User: The target is a bacterial DUF2442 domain-containing protein, possibly just one domain of it: MTTLQTEIQIAKAQNVTVTDDSLTVDLTDGRTISVPLAWYPRLVHSTPQERNNWRLIGNGEGIHWPDLDEDLSVEGLLLGRPSGESQRSFQRWLDERAQRSKQS
The starting binder is a nanobody: QVQLVETGGGLVQAGGSLRLSCATSGFIDNILVEGWYRQAPGKERELVASITGSGLTLYADSVKGRFTISRDNAKNTISLEMNSLKPDDTAVYYCNIIYFRGGYINNWGQGTQVTVSS

This is the structural model for those sequences.
Amino acid sequence: MTTLQTEIQIAKAQNVTVTDDSLTVDLTDGRTISVPLAWYPRLVHSTPQERNNWRLIGNGEGIHWPDLDEDLSVEGLLLGRPSGESQRSFQRWLDERAQRSKQS
Amino acid sequence: QVQLVETGGGLVQAGGSLRLSCATSGFIDNILVEGWYRQAPGKERELVASITGSGLTLYADSVKGRFTISRDNAKNTISLEMNSLKPDDTAVYYCNIIYFRGGYINNWGQGTQVTVSS
Repeated sequence: MTTLQTEIQIAKAQNVTVTDDSLTVDLTDGRTISVPLAWYPRLVHSTPQERNNWRLIGNGEGIHWPDLDEDLSVEGLLLGRPSGESQRSFQRWLDERAQRSKQS
Repeated sequence: QVQLVETGGGLVQAGGSLRLSCATSGFIDNILVEGWYRQAPGKERELVASITGSGLTLYADSVKGRFTISRDNAKNTISLEMNSLKPDDTAVYYCNIIYFRGGYINNWGQGTQVTVSS
């Protein structure tokens, strides 16, 4: 395996846009990457307020949604990795959300 | 692969009722959650009601006590009973399903218009 002589510096997120269909991330190196929102079922099953309430972590190496307890890495996005969350974990999260909604 | 077809939209006076139905064209195992979303002009699509694979329901605050989601497993349908409708409920209503088949799959219907006149 050949190591690249000009290693591209790891791009970091600087802005995130979530729409009904896509997750779009602006990177510090000037690129924009878009992936289907369906790759991240917690982002699909969320309110606009929840999915727009993101913050950068690790100096832009990751993105965190506190309301959803969801983390994404920029490296994972660049490698084309969808959510690896187990069905059991996602089902539990869905049920917990439904239970909490009954308290308001 | 799986198609969702909404029916039951239309024009209704404020205070009236409508029942939306969403039928699937195929058999789906491992359904995680099904639901109804709506989108009014100039607004983001918002979750209105959902029912999890275990049968737990969730409602948006704006519709609690007025809307009821239910599932009929024999007919492969979910329904949204909408009572005490208000002009603010005017929107295109979409059904949605998230299921697992080698990965998470998210399907939307084409939407049905609900218009509530004052």
Where do they meet?

Reply: Every structure and outcome here is a computed prediction, with no assay behind it. Numbering runs sequentially along each chain rather than by an antibody scheme.

The nanobody's CDR3 covers a largely hydrophobic patch formed by the target's A38, P41, V44 and F90. CDR1 meets the target's F90 and L94, and CDR2 follows the same helix past D95 and A98. In the framework, the binder's R45 forms a salt bridge with the target's D20. Each candidate is compared with the parent, the best design up to that point.

User: What does N30H/L58Y do?

Reply: It ranks far worse, and no reliable complex emerges. In the parent, N30 in CDR1 only grazes the target's Q87, while L58 in CDR2 rests against the target's R97, A98 and S101. A tyrosine ring may be too bulky there, but the two swaps cannot be separated.

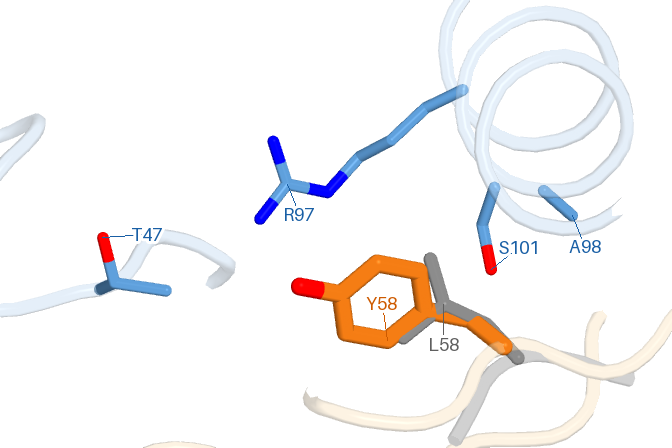
L58Y beside the target's R97, A98 and S101, with the old side chain gray, the new one orange and target residues blue. These views use one predicted model apiece and draw its polar contacts as dashes; some don't hold up in repeat predictions, and the text doesn't count them.

User: How about N30T/L32D/G53D?

Reply: Predicted binding is greatly reduced, with no dependable placement for the binder. L32 in CDR1 normally lies against the target's F90, and G53 in CDR2 brushes its Q91. Putting a carboxylate against an aromatic face is a plausible cost, though either of the other swaps could contribute.

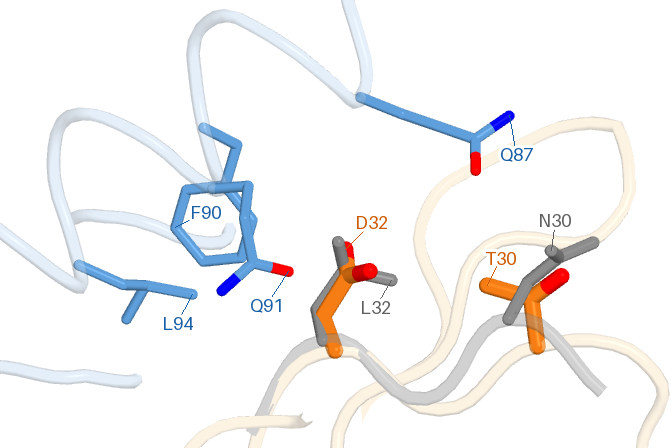
L32D and N30T, laid onto the parent's pose, near the target's Q87, F90 and Q91.

User: And T52F alone, in CDR2?

Reply: This candidate ranks far worse, and its docking becomes uncertain. T52 both touches the target's L94 and hydrogen-bonds to its D95. Phenylalanine has no hydroxyl for that bond and probably needs more room than the spot offers.

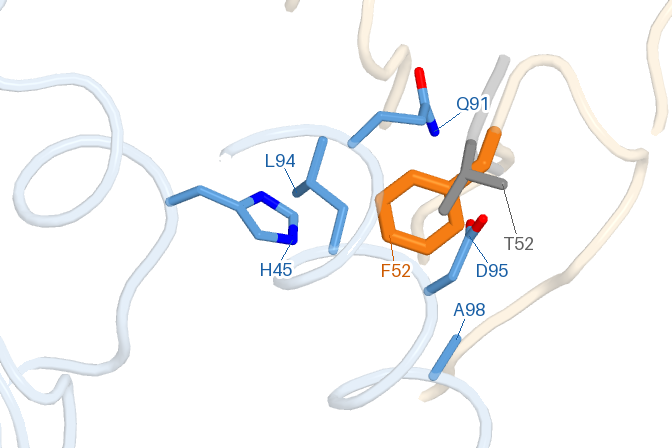
T52F, laid onto the parent's pose, near the target's H45, L94 and D95.

User: What happens with T57S/Y104I?

Reply: Predicted binding drops sharply, leaving no trustworthy structure. T57 in CDR2 only skims the target helix, but Y104 in CDR3 lies against the target's P41 and F90 and hydrogen-bonds to the backbone of its E85, S86 and Q87. Isoleucine offers neither a ring nor a hydroxyl, making it the likelier culprit.

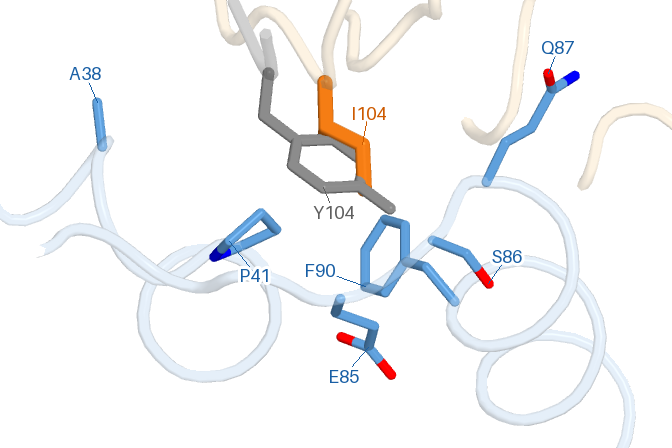
Y104I among the target's P41, E85, S86, Q87 and F90.

User: What about L32N/Y104I?

Reply: It also ranks far worse, without a settled binding mode. Both original side chains touch the target's F90, so the pair may strip away much of its hydrophobic cover. Y104I is common to this candidate and the previous one, which is suggestive, but it appears alone in neither.

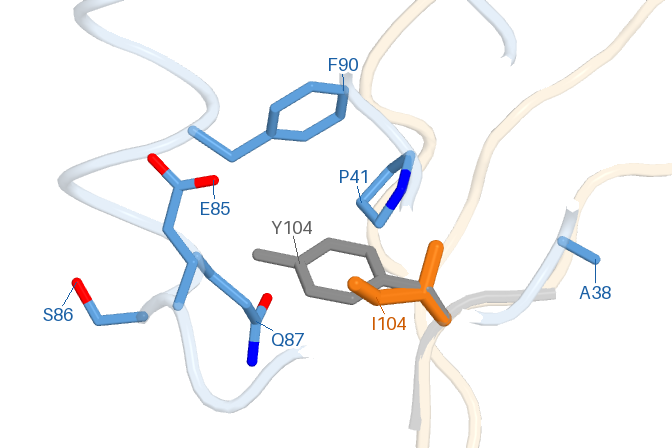
Y104I, laid onto the parent's pose, near the target's P41 and F90.

User: What does S50R do at the base of CDR2?

Reply: Predicted binding is much reduced, and the complex is no longer well defined. The small S50 sits just within reach of the target's H45. A long, positively charged arginine may be hard to accommodate there, especially with the target's R97 nearby.

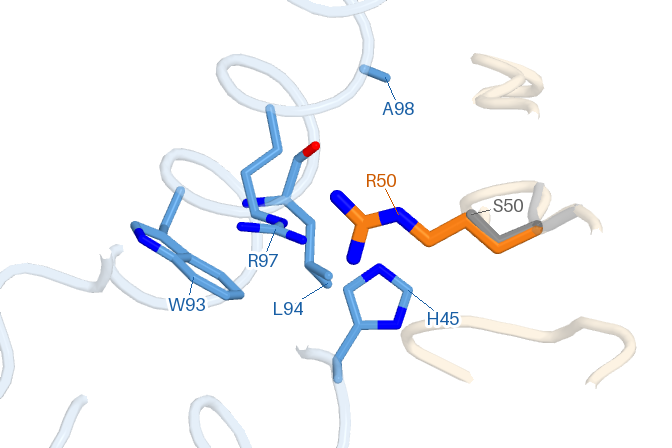
S50R, laid onto the parent's pose, near the target's H45, W93 and R97.

User: How does G53N/Y104F fare?

Reply: It ranks better and becomes the parent. Where glycine only brushed the target's Q91, N53 hydrogen-bonds to it. F104 gives up tyrosine's bonds to the target backbone but keeps a ring against P41 and F90, and also lies along E85 and Q87. The binder's L32 gains contact with the target's Q87 too. The hydroxyl therefore looks dispensable, although neither swap can claim the gain alone.

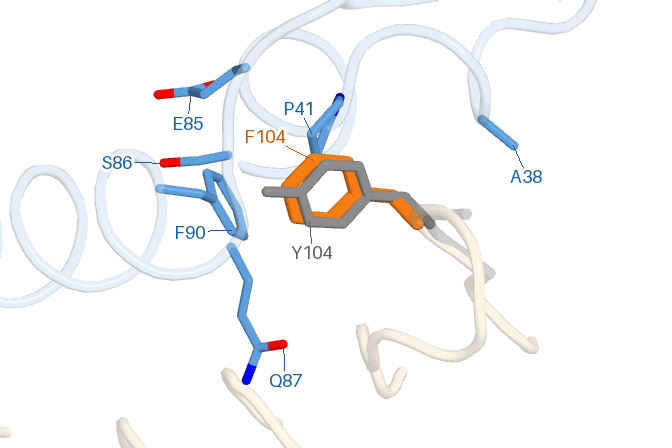
Y104F among the target's P41, E85, Q87 and F90.

User: And S50D/N53D on that parent?

Reply: This pair ranks far worse, with no credible docking. S50 rests against the target's H45, and N53 bonds to its Q91. Two new carboxylates would be costly to shield from water, and the target's acidic D95 is close to this loop, so charge is a reasonable suspect.

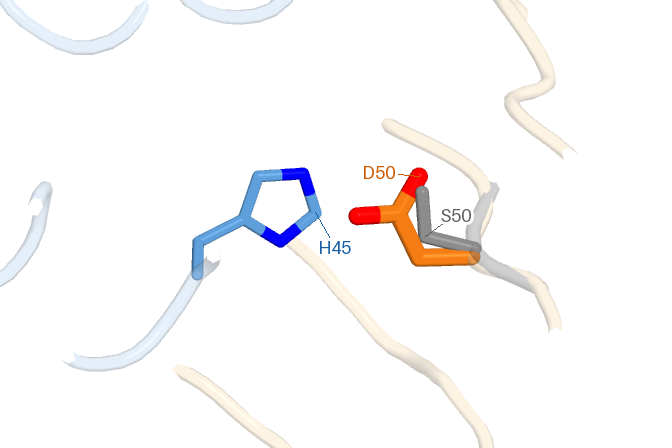
S50D, laid onto the parent's pose, beside the target's H45.

User: What about L32T/V33H in CDR1?

Reply: Predicted binding is strongly reduced, and the binder finds no clear position. L32 covers the target's Q87 and F90, while V33 fits against its H45 and L94. Shortening one and making the other larger and more polar probably spoils that hydrophobic fit.

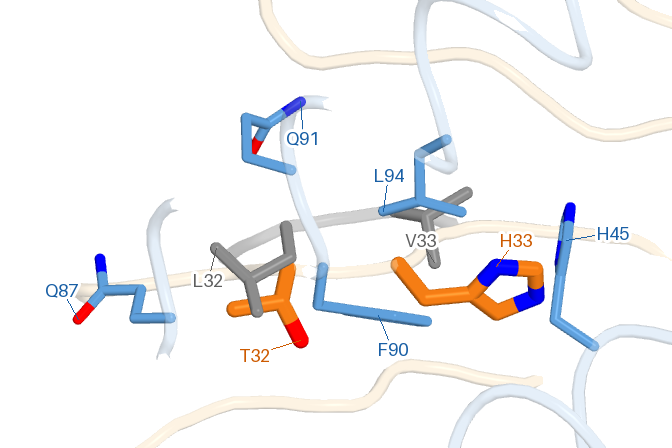
L32T and V33H, laid onto the parent's pose, near the target's H45, F90 and L94.

User: And N30R by itself?

Reply: It ranks far worse, yielding no reliable complex. N30 makes only glancing contact with the target's Q87, so the contacts do not explain a loss this large. Even a lightly engaged position can be sensitive.

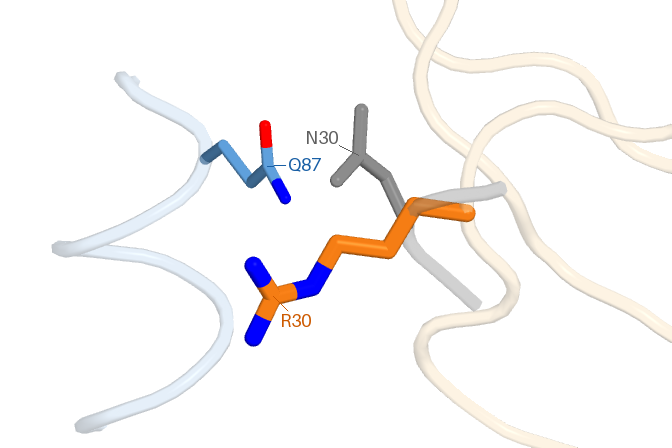
N30R near the target's Q87.

User: What comes of S54H/F100Q?

Reply: Predicted binding is reduced. In CDR2, H54 keeps serine's hydrogen bond to the target's D95 and adds contact with its Q91. In CDR3, Q100 lies against the target's Q87, as F100 did. No partner is lost, so the cause is unclear, though glutamine may cover that surface less well than a ring.

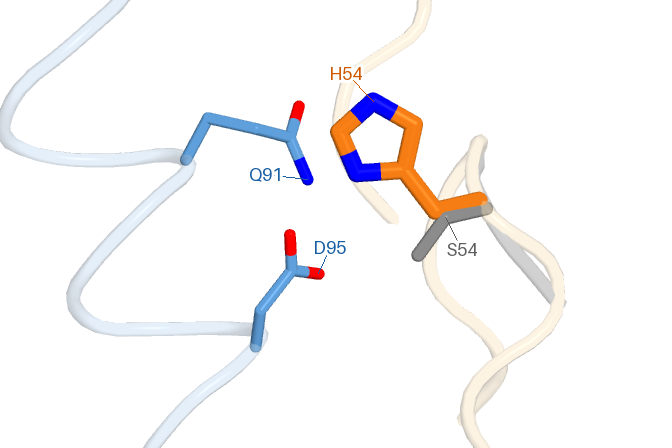
S54H beside the target's Q91 and D95.

User: How about S54I/L56Y/I98L?

Reply: The candidate ranks far worse, and its placement cannot be trusted. Isoleucine cannot make S54's hydrogen bond to the target's D95, and tyrosine adds bulk where L56 meets the target's D95 and Q99. The swap in CDR3, where I98 touches the target's V44 and F90, is chemically milder, but any of the three could matter.

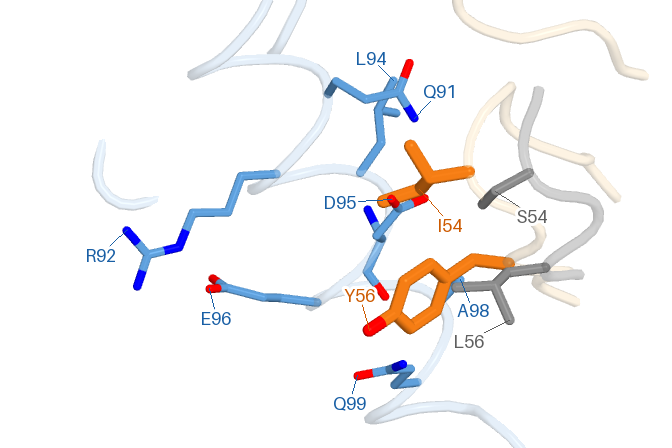
L56Y and S54I, laid onto the parent's pose, near the target's Q91, D95 and Q99.

User: And S54N/L58I/I98L?

Reply: Predicted binding is improved, and all three swaps carry forward. L98 keeps the target's V44 and F90 as partners. I58 stays against the target's R97 and A98 while trading S101 for H45, and N54 only grazes the target's Q91 and D95.

Elsewhere, F104 gains contact with the target's S86, and framework W108 hydrogen-bonds to its D21. Meanwhile T52 loses the target's L94 and D95, and L56 its Q99. The gain cannot be assigned to one swap, but I98L is evidently tolerable, which points toward the CDR2 swaps in the previous candidate.

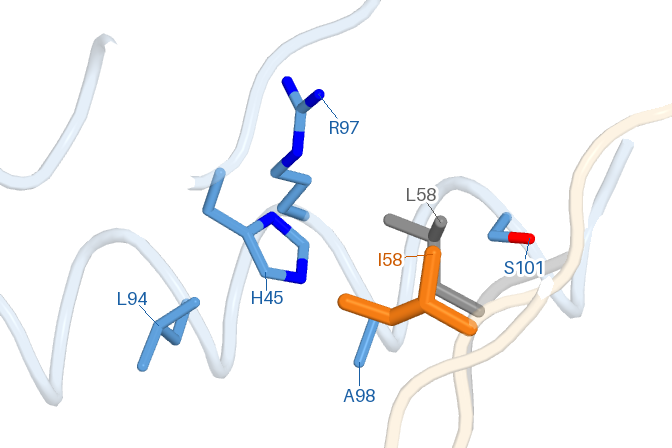
L58I near the target's H45, R97, A98 and S101.

User: What does N106L do in CDR3?

Reply: It ranks better, giving a new parent. N106 lay against the target's V44, whereas L106 lightly touches its D20, D21, A38 and V44, and the whole binder settles differently. V33 moves from the target's L94 to F90, and T52 reaches the target's H45. Framework Y37 exchanges its bond to the target's V44 backbone for contact with D20, and the binder's E44 leaves the target's P48. Leucine may suit the edge of the hydrophobic patch better than an amide, though the benefit could come from the repositioning.

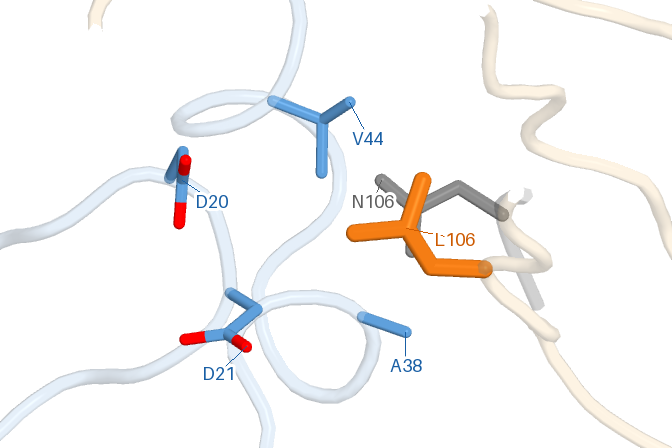
N106L near the target's D20, D21, A38 and V44.

User: And L106G at the same position?

Reply: Predicted binding is reduced. Glycine retains only a faint touch on the target's A38, and the binder's F104 loses its own contact with that residue. Leucine's side chain thus seems useful despite its light contacts, perhaps by filling space or by keeping the loop less flexible than glycine does.

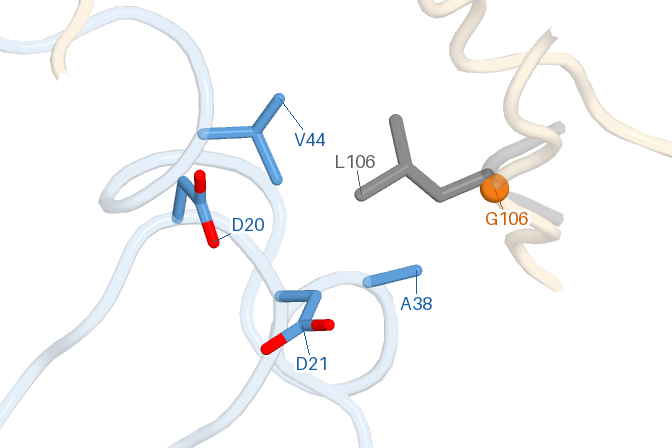
L106G near the target's D20, D21, A38 and V44.

User: What about D29S/R101D?

Reply: Predicted binding is essentially unchanged, and the parent stays. Neither position 29 in CDR1 nor position 101 in CDR3 engages the target consistently, before or after. That probably explains why even a charge reversal passes with so little effect.

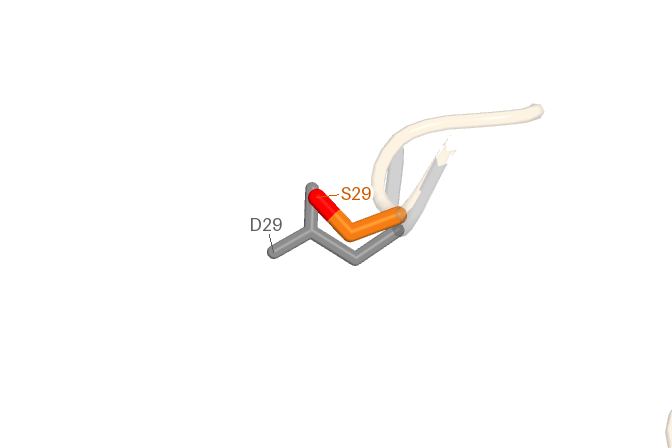
D29S, with no target residue close enough to be drawn.

User: How does T57D/L98F do?

Reply: It ranks worse. D57 loses threonine's faint contact with the target's H45, while F98 meets the same target residues as leucine: A38, P41, V44 and F90. However, the binder's V33, T52 and I58 lose the target's F90, L94 and S46, respectively. The larger ring may prop the surfaces apart, though the new charge could also be responsible.

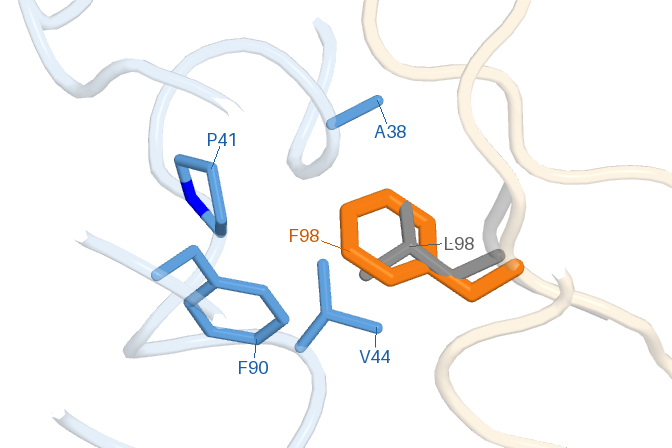
L98F against the target's A38, P41, V44 and F90.

User: And I58F alone?

Reply: Predicted binding falls steeply. I58 nestles against the target's H45, S46 and T47, but F58 lies against its R97 and S101 instead, and the binder reorients. Some earlier contacts return, including Y37's bond to the target's V44 backbone. In exchange, Y37 loses the target's D20, T52 its H45, and N54 a hydrogen bond to its L94 backbone. Together with the L58Y candidate, this suggests that the position suits a branched aliphatic side chain better than a ring.

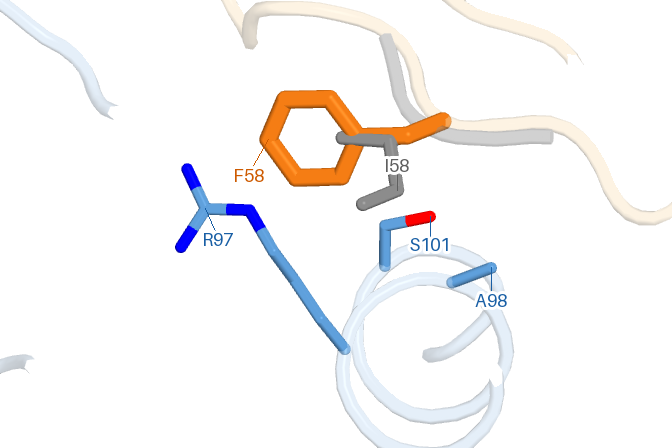
I58F near the target's R97, A98 and S101, with the old binder laid onto the new pose.

User: What does S50Q do?

Reply: It ranks about the same, so the parent is kept. Q50 preserves the hydrogen bond that S50 now makes to the target's H45 and adds one to the backbone of its V44. T52 loses the target's L94 and F104 its E85, which may offset the gain. Since a longer neutral side chain fits, charge may have mattered with arginine and aspartate, although those were on earlier parents and aspartate came with a second swap.

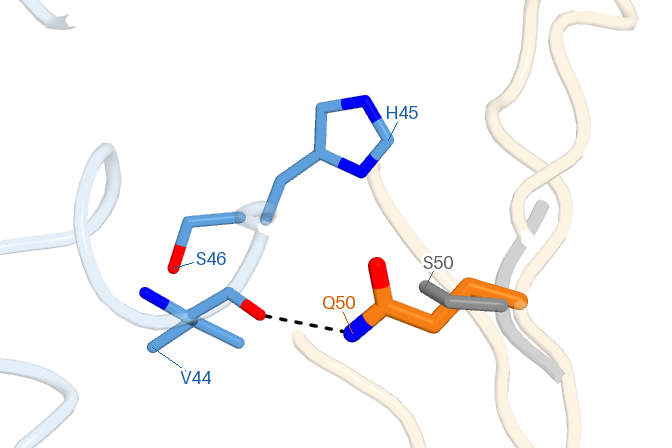
S50Q beside the target's V44, H45 and S46.

User: Which design comes out best overall?

Reply: The one carrying G53N/S54N/L58I/I98L/Y104F/N106L, which ranks far better than the start and has a confidently predicted interface.
Its sequence is: QVQLVETGGGLVQAGGSLRLSCATSGFIDNILVEGWYRQAPGKERELVASITNNGLTIYADSVKGRFTISRDNAKNTISLEMNSLKPDDTAVYYCNILYFRGGFILNWGQGTQVTVSS

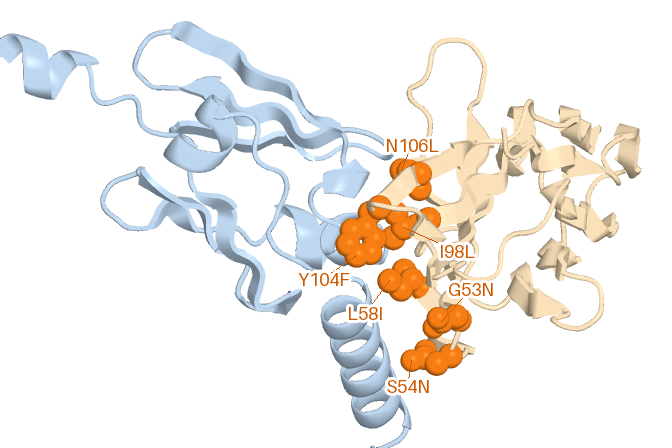
The final complex, with the target pale blue, the binder pale orange and side chains that differ from the start as orange spheres.

User: So what does this target want from a binder?

Reply: The predictions favor hydrophobic cover for the target's A38, P41, V44 and F90. The binder supplies it with an aromatic ring at 104, leucine at 98, and L32 and V33 against F90. Leucine at 106 borders the patch and outranks both asparagine and glycine.

Around that core, they favor neutral polar side chains. The binder's N30 hydrogen-bonds to the target's Q87, S50 to H45, N53 to Q91, and N54 to D95 and the L94 backbone. Compact side chains at binder positions 52 and 58 flank the target's H45, L56 meets its R97 and A98, and F100 covers its Q87. Framework Y37, R45 and W108 gather around the target's D20, with R45 making the salt bridge.

The clearest things to avoid, each shown by a single swap, are phenylalanine at 52 or 58, arginine at 30 or 50, and glycine at 106. Combined swaps also argue, less firmly, against polar residues at 32, aspartate at 50 or 53, and losing the ring at 104.